A nanobody against a Tox-REase-5 domain

The surface our binder covered was a patchwork of helices and loops, where a pair of neighboring leucines and a tyrosine lay among polar and charged side chains. It belonged to a Tox-REase-5 domain-containing protein from Actinomycetes, and the binder was a nanobody of 115 residues. Every structure here was modeled, and every statement about binding is a prediction from those models, not a measurement.

The target sequence: MSSAARAYDAGAAGSRAGVAPALQYYKAGGNSLSQIKFDGFDAVNGVMIDRKVSVTTFNKTYRQATNQSLALEQNGYTGRWEVPTEAEAVRARRALGNLLITNIRVRVVP

The starting nanobody: QVQLQESGGGLVQAGGSLRLSCAVSGIIFSSNVMYWYRQAPGKQRELVAIITVNRVTVYADSAKGRFTISRDNTKNTVYLQMDNLKPEDTAVYYCNARRYFGSYWGQGTQVTVSS

Structure prediction before any mutation:
């Protein structure tokens, strides 16, 4: 992770150096607990936050969305993807829409 | 009743190819995101490939460049073409249909790749 990406991720609400909010969940079809980490957490609204400096790695974005959506559902939270530009937001919303994911929303945070 | 029926598995030598099919009935196939998963003995089930309703495809790193997922909405069938098979591809392969949080699984088809 580049220093610019690290700086952007650290700006997420509830972010702490060296500590990441995490959820335990069962992967699709699985019986073992897995863990997935986020960049931040809005405890008042129950929102897990992930900051994405770039939404250009197509396969990675779809895999992350799939796993995050399942973990959020199992734990009763929603998700927010925070991206620096509207161009990134368009790509993020397209990925979420293509996967029929409704429990993750996208916000532009310059 | 919703039914997902995988077929096309079998025994194949390393470097060979197989084409898996998953025939779907009892749901609106064209409105579901389709997935292939696999599970090797003693391991957790893992994602192999995704194809969305508008045919965007996604692959696990282990499958990229060797596997191709496709769908035929007129036959209610999703396919997994597997080329250059390796012994580590040995697993039971499952198809999965999802629309929002509804999820349906097939019974799986065995793929065994001998060295």

I will number residues sequentially along each chain, without an antibody scheme. At the outset, the binder's V33, in CDR1, rested on the target's leucine pair, L99 and L100. CDR2 lay against target F58, N59, Y62, R63 and N98, while the CDR3 aromatics Y100 and F101 covered target L100, T102, E73 and N103. The framework took part too, notably through a salt bridge from its D61 to target R63. A script chose the mutations, and each variant was built on the best design so far, which I will call the parent sequence.

We begin with G102S, in CDR3. Should it be adopted, the prediction ran, the target would be held more tightly. Neither glycine nor serine made a lasting contact here. Elsewhere, binder I50 came to rest on target L99, and binder V56 left target F58. Serine restricts the backbone more than glycine does and may have steadied the loop, though that is an inference. G102S entered the parent sequence.

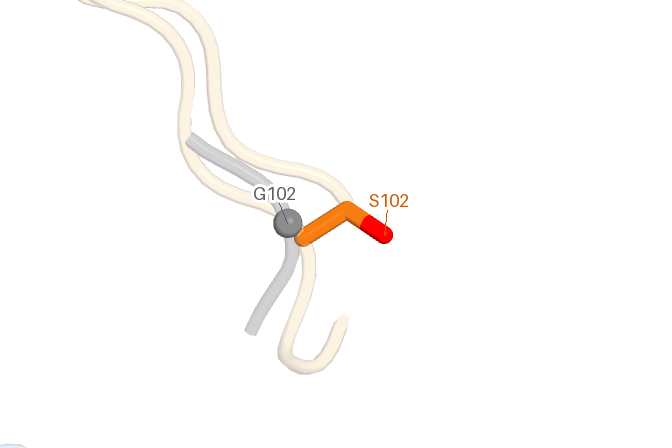
G102S, with no target residue near enough to draw; close-ups show the old side chain in gray, the new in orange and target residues in blue. Each close-up shows one of several predicted models, with close polar atoms joined by dashes; the description keeps to bonds found in a majority of the models.

Scoring N54R+R55G+S102G suggested much poorer binding to the target. In CDR2, N54 had formed a hydrogen bond with target N98, whereas the arginine sat near target R94, where two positive charges would be expected to repel. Binder positions 55 and 102 had no regular partner before or after, but S102G undid the previous gain, so repulsion need not have been the whole story. The variant was dropped.

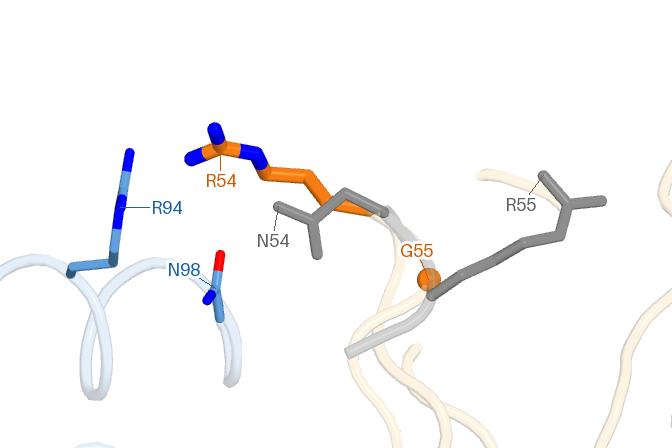
N54R+R55G, with target R94 and N98.

The next change was N54A+R99Y+F101G, and its predicted effect was a far looser hold on the target. The model could not place this variant reliably, so we can only consider what was removed. Alanine lacked the amide that had bonded to target N98, and glycine lacked the CDR3 ring that had lain against target E73 and N103. Binder R99 had only grazed target L100. The parent sequence stood.

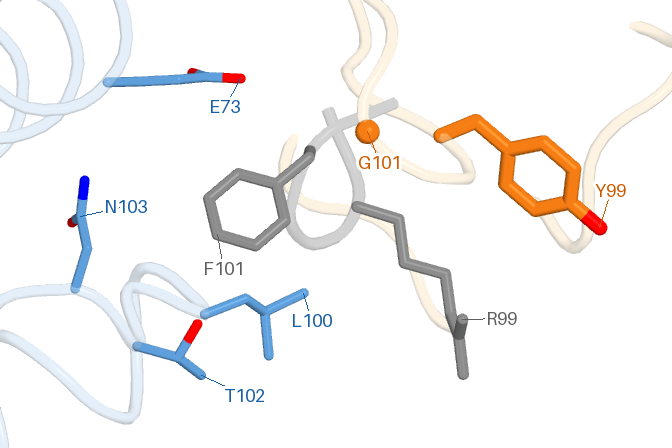
F101G+R99Y laid onto the parent's pose, with target E73, L100, T102 and N103.

In silico, S31I+R55G+S102P lowered affinity for the target sharply. Position 31, in CDR1, just brushed target L100 with either side chain, and the other two positions still had no stable contact. The differences appeared in unmutated CDR3 residues: R98 gained a hydrogen bond to target S69 and F101 reached target L70, but Y100 came away from target L100 and T102. Perhaps proline bent the loop, although its effect was not isolated. None of these mutations was kept.

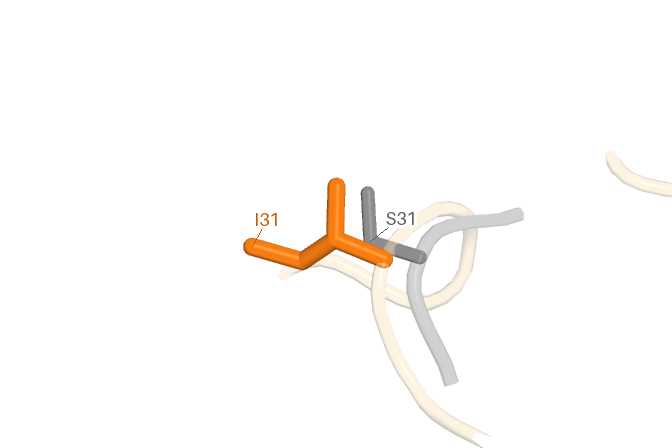
S31I, with no target residue within drawing range.

N54F+T57D+F101L was predicted to render the binder far less potent than the parent sequence at binding the target. No dependable binding geometry emerged. Phenylalanine could not reproduce binder N54's side-chain hydrogen bonding at target N98, and leucine offered target E73 and N103 a smaller, branched surface in place of a flat ring. Binder T57 had hardly met target N59. This variant was set aside.

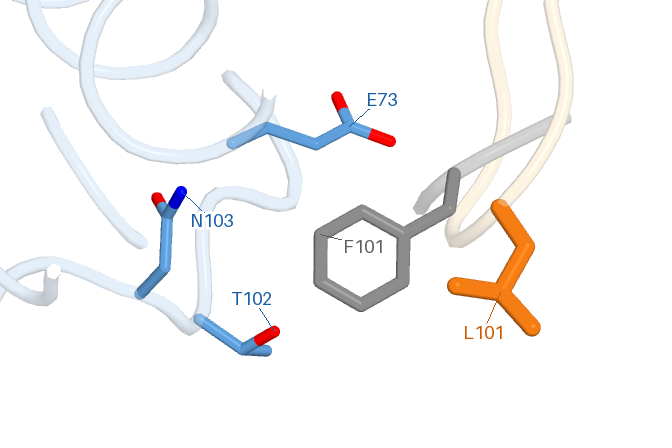
F101L superimposed on the parent's pose, with target E73, T102 and N103.

Following T52L+N54D+Y59N, all in CDR2, the complex was computed to be much less stable, and its arrangement was uncertain. Binder T52 and N54 had both met target N98, so the mutations brought extra bulk and a negative charge to the same spot on a helix. Binder Y59 had made backbone hydrogen bonds with target N59 and R63, which a new side chain need not break directly. The parent sequence was retained.

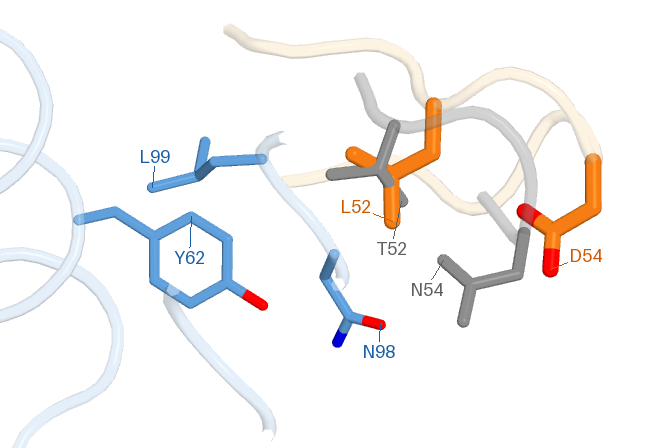
T52L+N54D, with target Y62, N98 and L99.

Were Y35T+R55D+Y100F adopted, the model indicated, the target would be held more tightly. In CDR1, Y35T gave up only glancing contact with target T66 and L99. R55D reversed a charge at a CDR2 position with no steady partner. In CDR3, phenylalanine covered target L100 and T102 as tyrosine had, so that packing did not need the hydroxyl. Meanwhile, binder R98 gained a hydrogen bond to the backbone of target L99. We cannot assign the benefit to any one mutation, and all three went into the parent sequence.

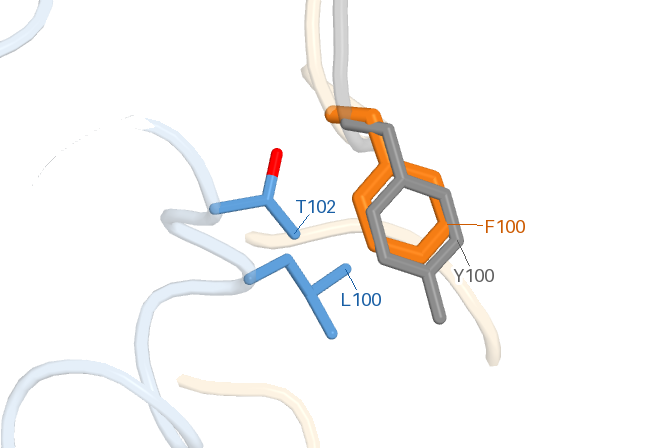
Y100F, with target L100 and T102.

Evaluating I50Q, in CDR2, pointed to much poorer predicted binding, with no convincing placement on the target. The isoleucine had rested against target L99, one hydrocarbon side chain on another. Glutamine is of broadly similar size, but its amide is costly to bury without hydrogen-bond partners. Because this mutation came alone, it is reasonable to infer that the site preferred a nonpolar residue. I50 stayed.

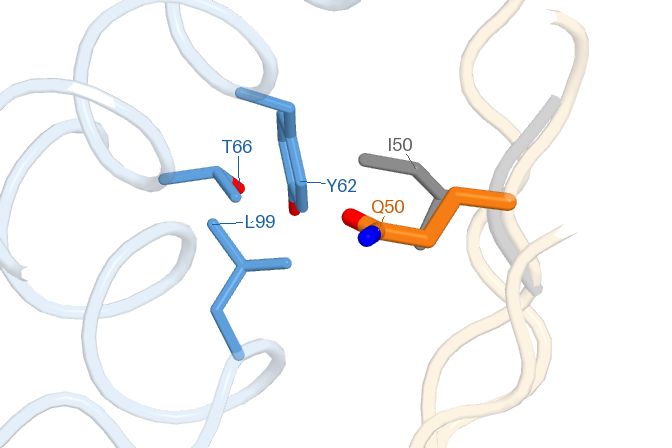
I50Q laid onto the parent's pose, with target Y62, T66 and L99.

Then came R98Y, in CDR3. Its modeled effect on the binder's hold? Far looser. Arginine, long and flexible with several hydrogen-bond donors, had reached the backbone of target L99. A rigid tyrosine probably could not do the same, though the variant's structure was too uncertain to check. The parent sequence kept its arginine.

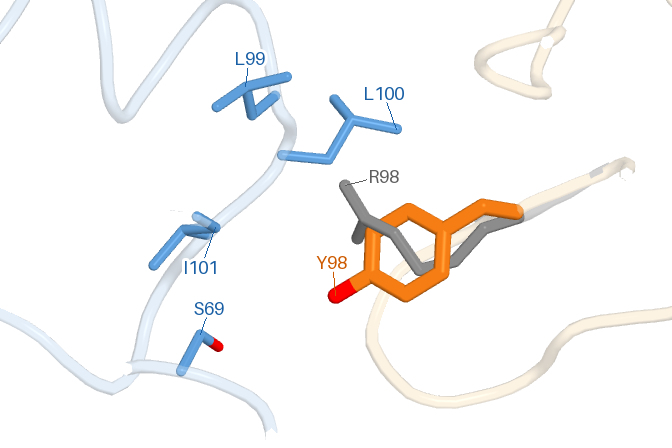
R98Y, with target S69, L99, L100 and I101.

By computation, T57L+V58T+R98K was expected to lower affinity greatly, and it yielded no trustworthy complex. Binder V58 had lain against target N59 and Y62; threonine kept its shape but replaced a methyl with a hydroxyl. Lysine kept the charge of binder R98, which had bonded to target L99, but lacked its branched, planar tip. Binder T57 had been marginal at target N59. Even conservative-looking swaps may matter, although these were not separated. All were discarded.

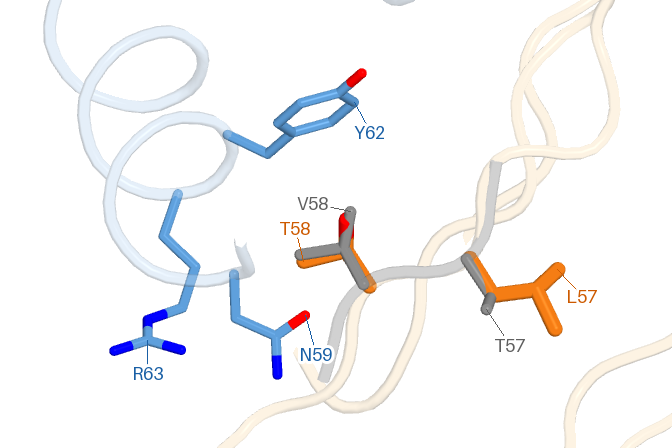
V58T+T57L, with target N59, Y62 and R63.

T52S+N54Q+T57I, in the model, made a much less potent binder than the parent sequence, with no settled position on the target. By now binder T52 lay against both Y62 and N98 of the target, and serine removed a methyl group that may have filled that space. Binder N54 and T57 had only skimmed target N98 and N59, respectively, and both became larger. The parent sequence did not change.

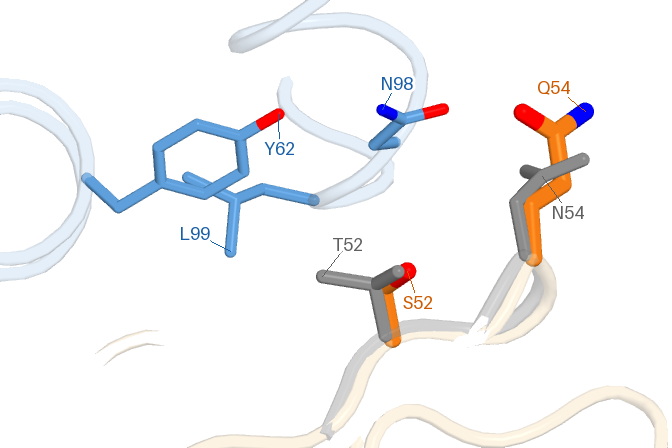
T52S+N54Q overlaid on the parent's pose, with target Y62, N98 and L99.

Following N54S alone, the predicted complex was far less stable. Yet the serine formed a hydrogen bond to target N98, which the parent's asparagine scarcely touched. The contacts do not explain this result, and they remind us that a new hydrogen bond does not guarantee a better design. N54 remained.

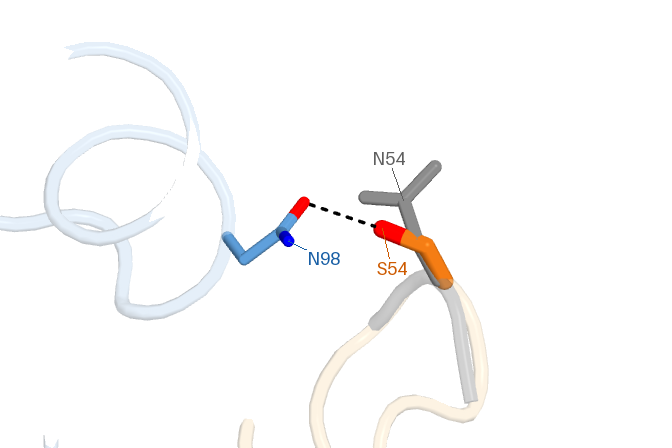
N54S, with target N98.

Should S31H+Y59F+R98L be adopted, the target was expected to be held far more weakly. The model found no clear way to seat this variant. Binder S31 had been at the fringe of target L100, and phenylalanine could in principle have preserved binder Y59's backbone bonds with target N59 and R63. Leucine, however, had no side-chain donor for the backbone of target L99. That made R98L a plausible suspect, in line with R98Y, but not a proven one. The variant was left behind.

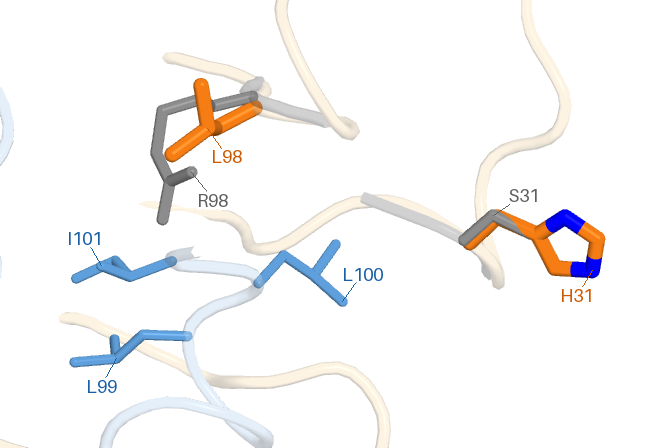
R98L+S31H laid onto the parent's pose, with target L99, L100 and I101.

Scoring I28T+T57E+F100Y suggested better binding in the model. Position 28, in CDR1, became more polar and still had no consistent contact. The glutamate in CDR2 grazed target N59 as threonine had, and the restored CDR3 tyrosine covered the same target L100 and T102. With the contacts essentially unchanged, they offer no explanation for the gain. All three mutations passed into the parent sequence.

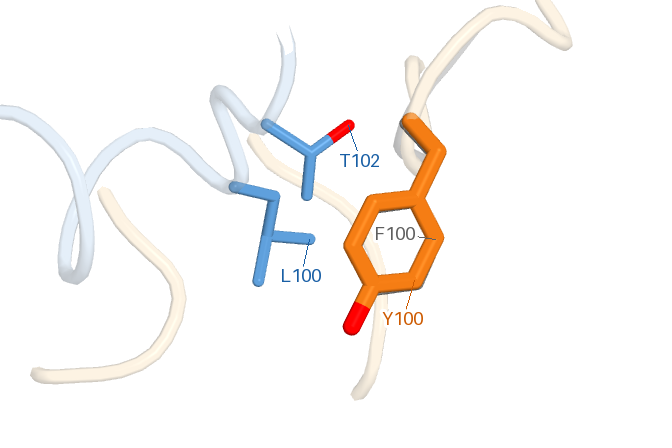
F100Y, with target L100 and T102.

The change after that was T52Y+V58M+F101I, and the computed hold was much looser, with the binder's placement unresolved. Two compact CDR2 residues flanking target Y62 became larger, which may have crowded the helix. In CDR3, isoleucine removed the aromatic face that had met target E73 and N103. Any of these could have contributed, and none was carried forward.

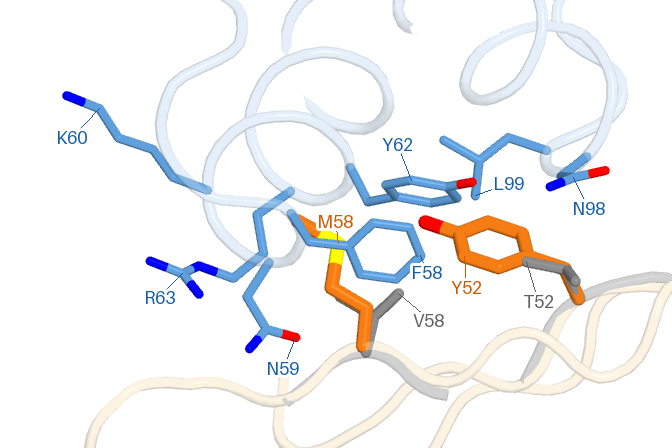
T52Y+V58M superimposed on the parent's pose, with target residues including N59, Y62, R63 and N98.

In silico, N54S on the updated parent sequence lowered affinity, plainly though less severely than before. This time the asparagine had been packed against target N98, and serine again made a hydrogen bond there. Asparagine may have suited the shape of the CDR2 turn better, but the contacts did not establish why it was preferred in both backgrounds. The mutation was not kept.

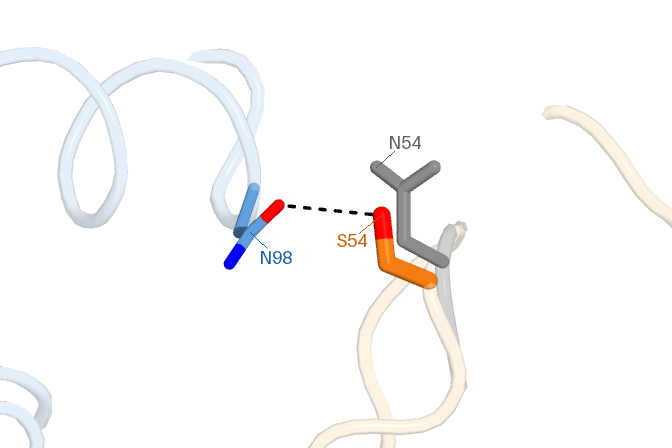
N54S, shown beside target N98.

The best design overall therefore carried I28T+Y35T+R55D+T57E+G102S, with position 100 back at its original tyrosine. It was predicted to bind far better than the starting nanobody, and its interface was modeled with confidence.

Its sequence: QVQLQESGGGLVQAGGSLRLSCAVSGITFSSNVMTWYRQAPGKQRELVAIITVNDVEVYADSAKGRFTISRDNTKNTVYLQMDNLKPEDTAVYYCNARRYFSSYWGQGTQVTVSS

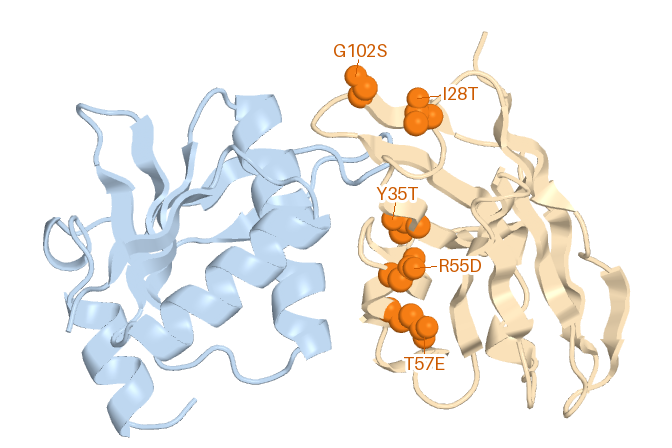
The whole final complex, with the target in pale blue, the binder in pale orange and side chains that differ from the start as orange spheres.

So what did this target want? The predictions favored nonpolar cover for its L99 and L100, supplied by binder V33, I50 and V53, together with an arginine at binder position 98 to reach the backbone there. They favored aromatic rings in CDR3: tyrosine or phenylalanine at 100, and phenylalanine at 101, although these positions were only ever changed in combination. Around target Y62 and N98, the preferred design kept compact T52, V56 and V58 and an asparagine at 54. Binder Y59 and D61 supplied backbone hydrogen bonding and a salt bridge at target R63, while framework Y37, R45 and W105 covered target A28 and G29; those framework positions were never varied.

The predictions argued most directly against glutamine at binder position 50, tyrosine at 98 and serine at 54. More tentatively, they disfavored bulk at 52 and 58, proline at 102, and positive charge facing target R94. The mutations that lasted all put polar or acidic side chains at positions with little or no direct contact. What the predictions favored, then, was preserving the central contacts and adjusting the residues around them.